# Shaping a nanobody against a branched-chain amino acid aminotransferase

A glutamate stands out from a strand of the branched-chain amino acid aminotransferase from Bacteroidota, offering hydrogen bonds beside a nonpolar patch of proline and valine. The starting nanobody sits across both features. All structures and binding effects here are predictions from computer-built interfaces, not measurements.

Target sequence: MKRIFVIGAVAFLFACGNSTPKQENTTATDSTATAAVGEQFFGDKITGENAQPIAELKTLMGDKTELPVKLQASVDAVCQKKGCWMDLKTAEGETMRVTFKDYGFFVPKDAAGKEAIVEGVAKIEETSVADLKEYAKDAGKSKEEIEAIKEPKKELVFEASGVILK

Starting nanobody: QLQLVESGGGLVQPGGSLRLSCEASGFSSSNPSMYWYRQAPGKQRELVAFILSSDWISYADSVKGRFTISRDNAKNTVYLQMNSLRPEDTAIYYCVTLYSTGSYPQLYWGKGTPVTVSS

Predicted starting complex, target first:
């Protein structure tokens, strides 16, 4: 419930938490389909048509809290357990966390550095002041640091139904 | 000329149904992603439903189970079937897509079709 709202901080721990030696066959299925043009396809079928540069995402979002969109961006990092999330480069030193619809597919662990097209929904996740103070308290922050927290934290995140890796 | 034209709005009693249509013209995509947003008086626009080029369909929690999005690509038309309408569904409903005509993507909005749910 409220812990899902903190997915940005917690999702990389629990979505990929338990390493099992069993291989997921979803990647193999999609890899077989990706022989053309050197592209690999994961999740639902998508095309590159009307993909938006990720640099435009914040402007397109404006004051919206959710935007369905297809994006093109470079992959910065991938979950090293099962490939169940990835980070896309958005700006200098900034990234956006991408998770996959229903955890129904994964991306290869070696996708960092590749260019990706993702289709899905960009969302604003908000962590309340109360929750931020709780997290700071749990992390051992001082009373002064906890009381300095005055505003909620908002993050852009993305849930993808389909991915193309190039 | 790129255009989205909504129709099917109107006045309906609580519990009633309406079917909205949005006809797209001038877009060269064969399977565009299409969105329904709504804006109630004094409120921000909110995403109600979408159907992506991948055929992913999703709904806002407030309308799940009552609204159904569908499309007919041969007619370049997307639909929103609205059942069990409530007064809080009163809004202007907009058909929306994100499309690039050159180097720059932009949102294309229809003019909107008003829906009023009241007794």

Numbering is sequential along each chain, not by an antibody scheme. Each variant is made from, and compared with, the incumbent, the best design so far.

## Serine 100 to leucine

The binder's Ser100, in the third binding loop (CDR3), hydrogen-bonds to target Gln52. With leucine there, predicted binding is essentially unchanged, and the starting design stays.

Leu100 lies against target Asn50 and Gln52 and makes a backbone hydrogen bond to Asn50, while binder Tyr37 loses its bond to the backbone of target Glu66. The gains and losses may cancel.

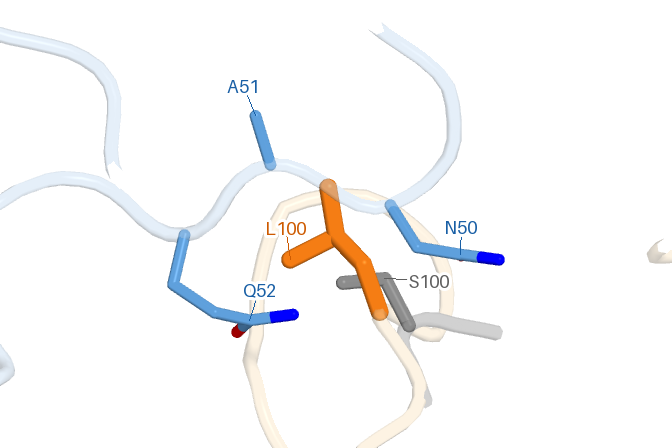
Serine 100 to leucine, with the old side chain gray, the new one orange, and target Asn50, Ala51 and Gln52 blue. In every panel, a dashed line is a polar contact in that particular model; some don't hold up in repeat predictions, and the text doesn't count them.

## Asparagine 31 to serine

In CDR1, binder Asn31 has no lasting contact with the target. Serine is predicted to be tolerated, without benefit, and is not kept. It finds no steady partner either, which probably explains the indifference.

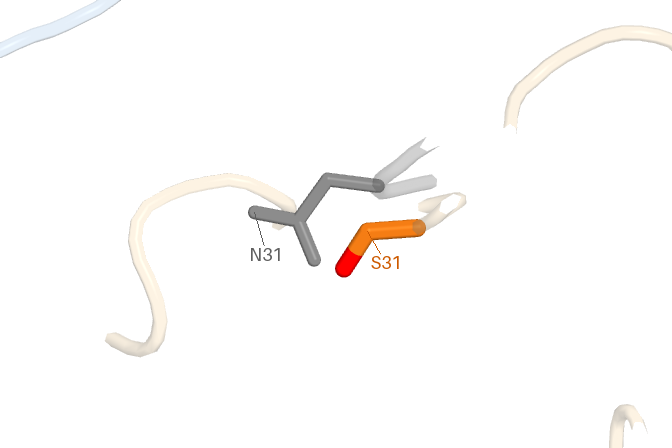
Asparagine 31 to serine, with no target residue near enough to draw.

## Serine 53 to asparagine

Binder Ser53, in CDR2, hydrogen-bonds to the target's strand glutamate, Glu119. On substitution with asparagine, predicted affinity decreases, so serine stays.

This variant cannot be placed reliably on the target. A short hydroxyl plausibly meets the glutamate at a distance that a longer amide cannot match.

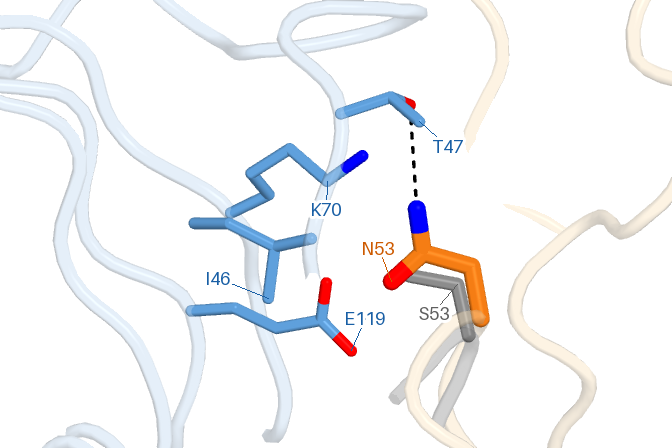
Serine 53 to asparagine beside target Ile46, Thr47, Lys70 and Glu119.

## Proline 105 to histidine

The binder's Pro105, in CDR3, nestles among target Gln52, Pro53, Glu56 and Leu60. The histidine variant comes out behind in the prediction and is dropped.

Its binding geometry is uncertain. Proline is compact and restricts the backbone, so histidine may both crowd the target's helix and loosen the loop.

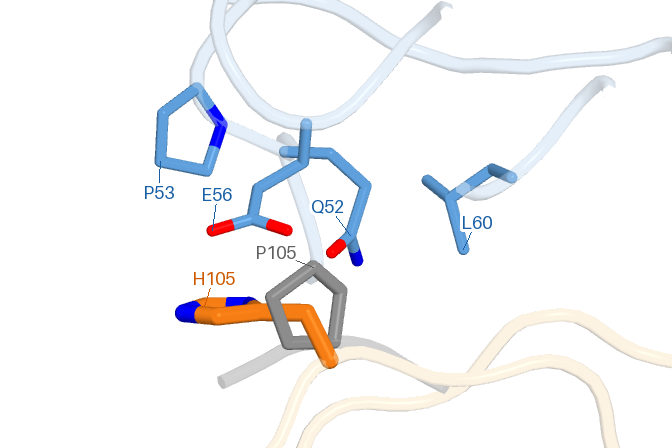
Proline 105 to histidine among target Gln52, Pro53, Glu56 and Leu60.

## Serine 29 to phenylalanine, serine 33 to isoleucine, serine 100 to leucine

In the binder's CDR1, Ser29 hydrogen-bonds to target Glu49 and Ser33 only grazes Glu119; in CDR3, Ser100 bonds to Gln52. Making all three hydrophobic is predicted to be advantageous, and this variant becomes the incumbent.

Phe29 rests against target Glu49 and Asn50, Ile33 against Val69 and Glu119, and Leu100 against Pro53. New backbone hydrogen bonds join binder Leu98 and Leu100 to target Asn50, and binder Ser53 to Glu119, although binder Tyr37 loses target Lys64 and Glu66. Burying more nonpolar surface probably helps, but this variant alone cannot apportion the credit.

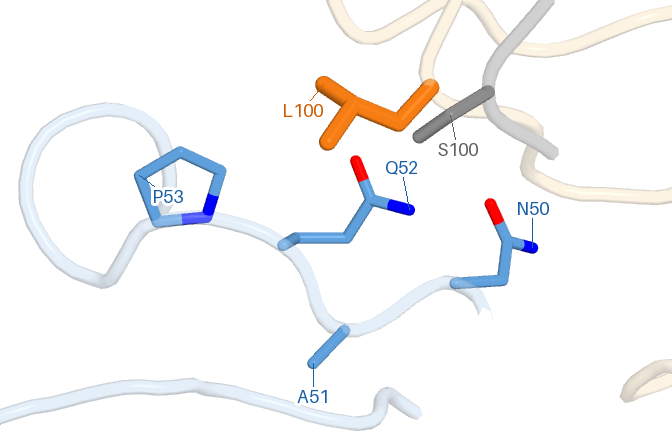
Serine 100 to leucine beside target Asn50, Ala51, Gln52 and Pro53.

## Leucine 52 to lysine, serine 53 to histidine, leucine 100 to glutamate

Binder Leu52, in CDR2, touches target Pro68, Glu119 and Gly120, and its neighbor Ser53 bonds to Glu119. Binder Leu100 meets target Asn50 and Pro53. With all three replaced, predicted binding is greatly reduced, and the incumbent stands.

No dependable arrangement of the complex emerges. Likely costs include burying charges where leucines sat and losing the serine hydroxyl, though these cannot be separated.

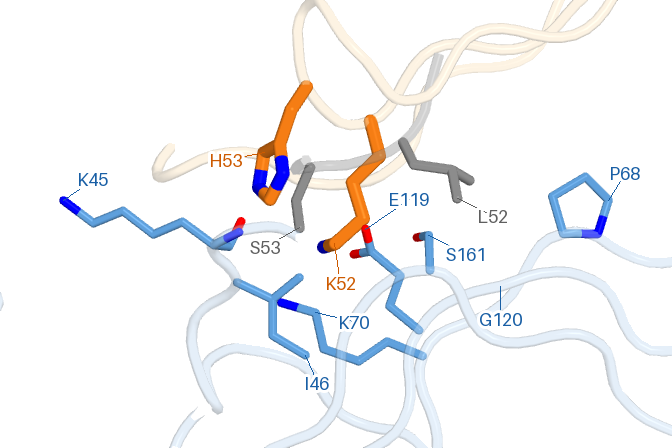
Leucine 52 to lysine and serine 53 to histidine, laid onto the earlier design's pose near target Pro68, Lys70, Glu119 and Gly120.

## Serine 28 to threonine

Binder Ser28, in CDR1, just brushes target Glu49. Threonine leaves predicted affinity about level and is not adopted. Its contact is equally faint, so the added methyl group seems to have little to do.

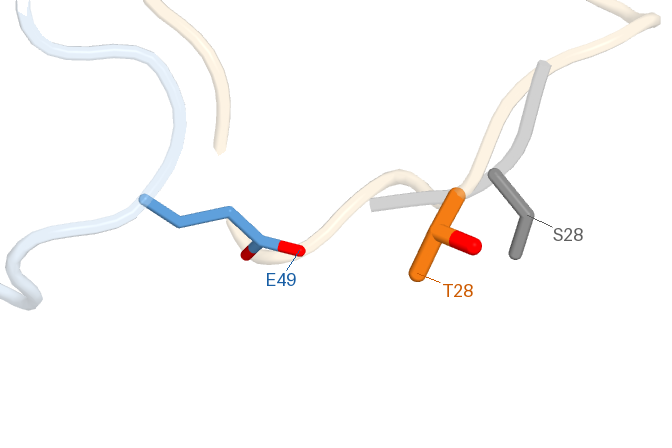
Serine 28 to threonine near target Glu49.

## Isoleucine 57 to threonine

The binder's Ile57 lies in CDR2 without steadily touching the target. The threonine variant is a better predicted binder and takes over as incumbent.

Thr57 makes no steady contact either, so the contacts do not explain the gain.

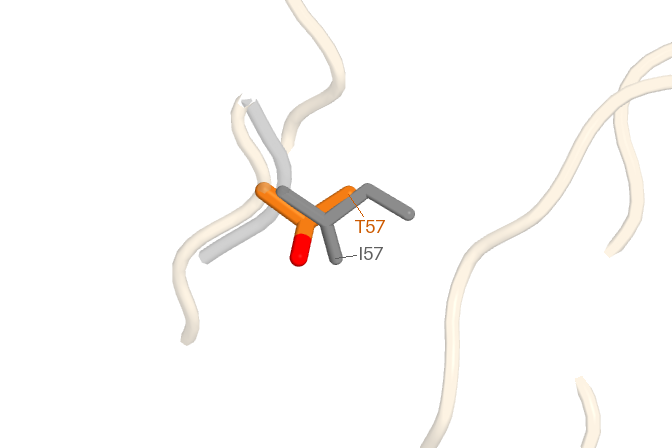
Isoleucine 57 to threonine, with no target residue within drawing range.

## Isoleucine 33 to serine

Binder Ile33 now lies against target Pro68, Val69 and Glu119. When the original serine returns, predicted affinity decreases sharply, so isoleucine is retained.

Ser33 only skims Glu119, and a regained contact between binder Tyr37 and target Lys64 does not compensate. This reversal isolates one member of the earlier triple substitution. It suggests that the branched side chain matters because it fills space over the target's strands that serine leaves empty.

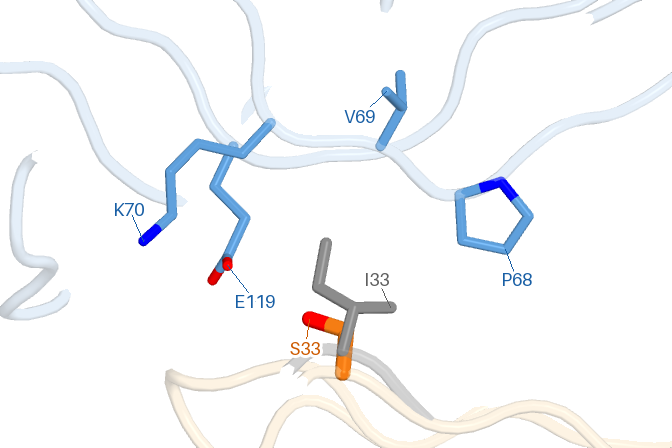
Isoleucine 33 to serine facing target Pro68, Val69, Lys70 and Glu119.

## Serine 103 to isoleucine

In CDR3, binder Ser103 has no regular partner on the target. Isoleucine here is predicted to be damaging and is discarded.

Ile103 also lacks a partner, leaving the loss unexplained by contacts. An effect on the loop's shape is one possibility.

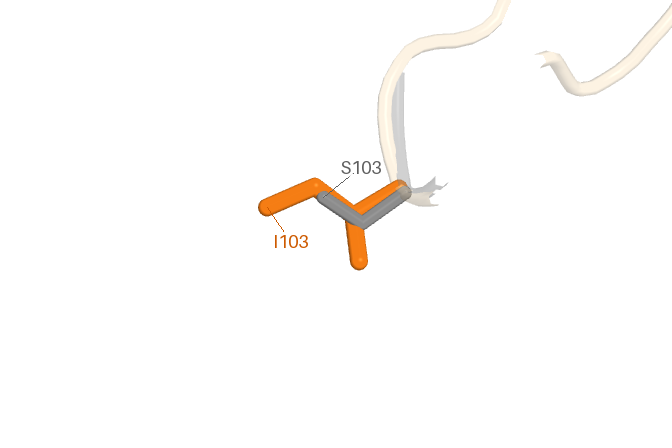
Serine 103 to isoleucine, with no target residue close enough to show.

## Phenylalanine 50 to glutamate, leucine 52 to proline, proline 105 to arginine

In the binder's CDR2, Phe50 covers target Pro68 and Val121, and Leu52 meets Glu119 and Gly120. Binder Pro105 leans on target Glu56 and Leu60. This variant comes out far behind in the prediction, and none of it is kept.

Its placement is unresolved. Glutamate could bring charge onto a nonpolar patch, proline could distort CDR2, and arginine could be too large beside the helix.

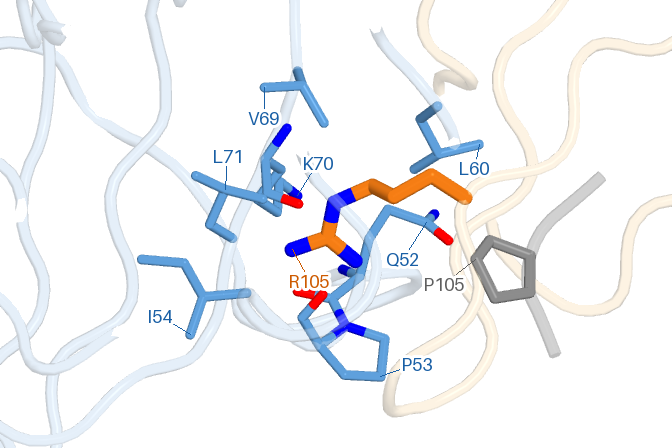
Proline 105 to arginine, laid onto the earlier design's pose near target Gln52, Pro53, Leu60 and Val69.

## Leucine 107 to phenylalanine

Binder Leu107, in CDR3, scarcely reaches target Lys64. With phenylalanine, predicted affinity increases, making this the new incumbent.

Phe107 settles against target Leu60, Lys64 and Leu67, and binder Tyr35 gains contact with Leu67. The larger ring probably spans a gap to the leucines and the hydrocarbon stem of the lysine. Even a charged residue can offer nonpolar surface.

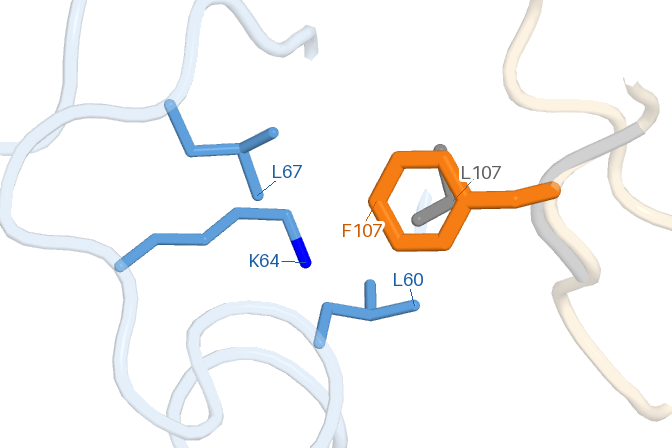
Leucine 107 to phenylalanine beside target Leu60, Lys64 and Leu67.

## Serine 28 to threonine in the current incumbent

Binder Ser28 now has no persistent target contact. Threonine again makes no appreciable difference to predicted binding, and serine remains. Thr28 is similarly detached, consistent with a position at the rim of the interface.

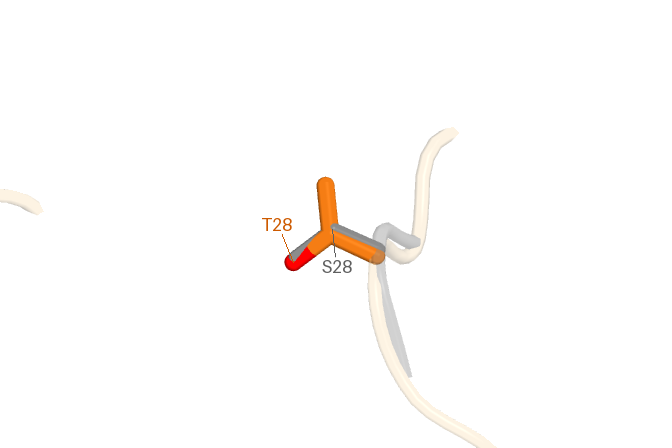
Serine 28 to threonine, with no target residue near enough to appear.

## Tyrosine 99 to threonine, leucine 100 to valine, proline 105 to threonine

Along the binder's CDR3, Tyr99 touches target Asn50, Leu100 touches Pro53 and makes a backbone bond to Asn50, and Pro105 meets Glu56 and Leu60. The triple variant is a poorer predicted binder and is set aside.

Thr99 hydrogen-bonds to target Asn50, while Thr105 bonds to Gln52 and lies against it and Leu60. Val100 keeps the backbone bond but loses Pro53. New hydrogen bonds often merely replace bonds to water, so they may not repay the lost packing and proline rigidity.

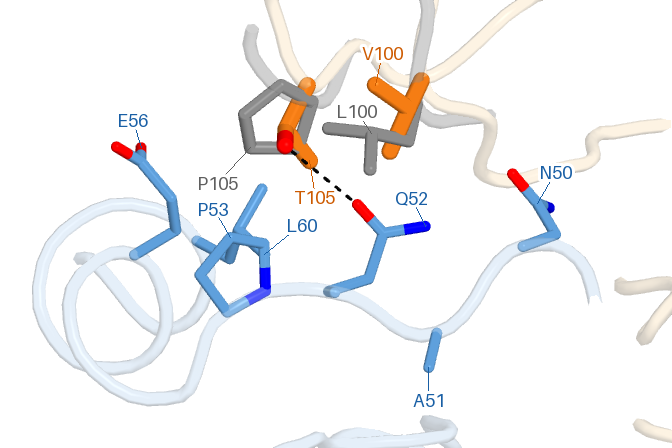
Proline 105 to threonine and leucine 100 to valine near target Asn50, Gln52, Pro53, Glu56 and Leu60.

## Leucine 100 to glycine

Glycine removes the side chain of binder Leu100, which contacts target Pro53 alongside its backbone bond to Asn50. The substitution is predicted to be tolerated but brings no gain, so leucine stays.

Gly100 preserves the backbone bond, and binder Pro105 picks up contact with target Gln52. Since serine and leucine also fare alike here, the leucine side chain appears to contribute little.

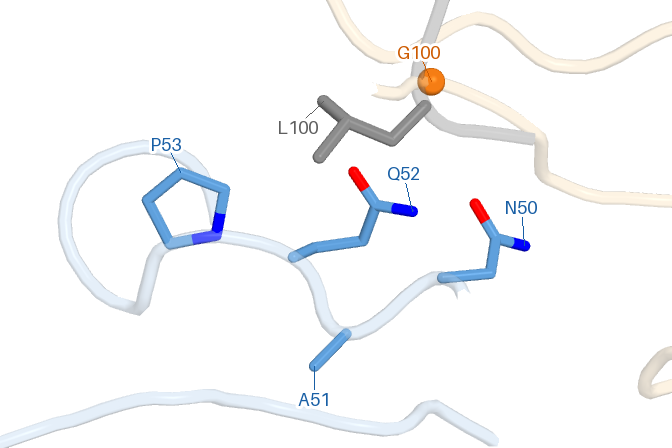
Leucine 100 to glycine beside target Asn50, Ala51, Gln52 and Pro53.

## Phenylalanine 50 to leucine, leucine 98 to tyrosine, tyrosine 99 to histidine

Binder Phe50 sits over target Pro68 and Val121. In CDR3, Leu98 touches target Gln52 and Leu60 and makes a backbone bond to Asn50, which binder Tyr99 also contacts. Predicted binding is much reduced by these substitutions, and the incumbent holds.

The modelled complex is too uncertain to assign contacts. Tyrosine may overfill the space at position 98, and leucine may cover the nonpolar patch less fully, but no single substitution can be blamed.

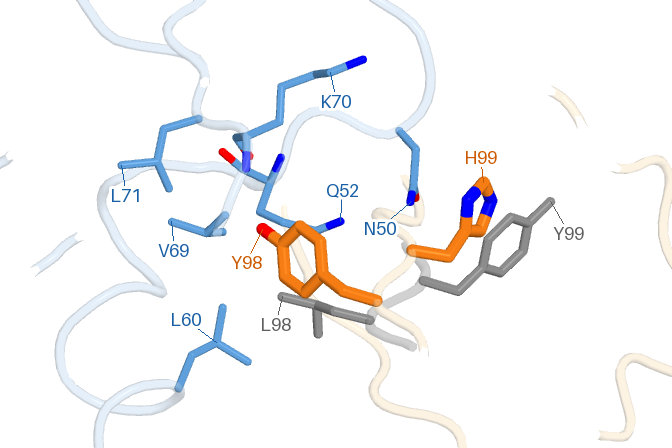
Leucine 98 to tyrosine and tyrosine 99 to histidine, laid onto the earlier design's pose near target Asn50, Gln52, Leu60 and Val69.

## What this target wants from a binder

The best design overall carries serine 29 to phenylalanine, serine 33 to isoleucine, isoleucine 57 to threonine, serine 100 to leucine and leucine 107 to phenylalanine. It is a far better predicted binder than the start, with a confidently modelled interface.

Final nanobody: QLQLVESGGGLVQPGGSLRLSCEASGFSFSNPIMYWYRQAPGKQRELVAFILSSDWTSYADSVKGRFTISRDNAKNTVYLQMNSLRPEDTAIYYCVTLYLTGSYPQFYWGKGTPVTVSS

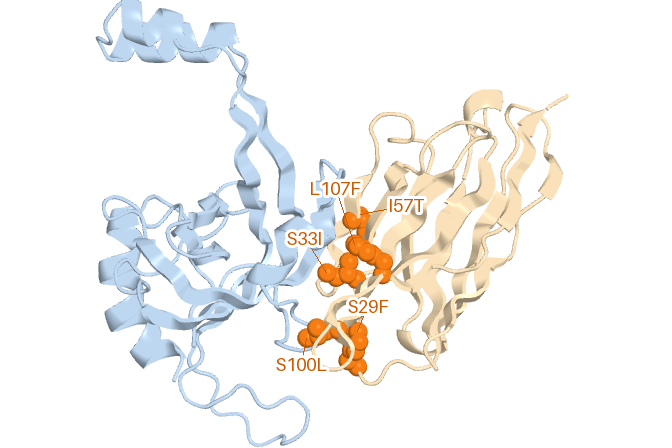
The final complex, with the target pale blue, the binder pale orange, and side chains that differ from the start as orange spheres.

The predictions favor nonpolar cover over the target's strands and neighboring helix. The clearest evidence is for a branched hydrophobic residue at binder position 33, over target Pro68 and Val69, and an aromatic ring at 107, against Leu60 and Leu67. Binder Tyr35, Leu47, Phe50, Leu52 and Trp56 extend the cover around target Pro68, Gly120 and Val121, while binder Leu98 and a compact Pro105 meet the helix.

For polar contacts, the predictions favor a small hydroxyl at binder position 53, facing target Glu119. CDR3 holds target Asn50 through backbone bonds, leaving some freedom in the side chain at 100. Threonine is preferred to isoleucine at 57 for unclear reasons, and the separate value of binder Phe29 is untested.

They disfavor shrinking position 33 to serine, enlarging 53 or 105, and placing isoleucine at 103. Charges at 50 or 52 and extra bulk at 98 also look risky, although that evidence comes only from combined substitutions.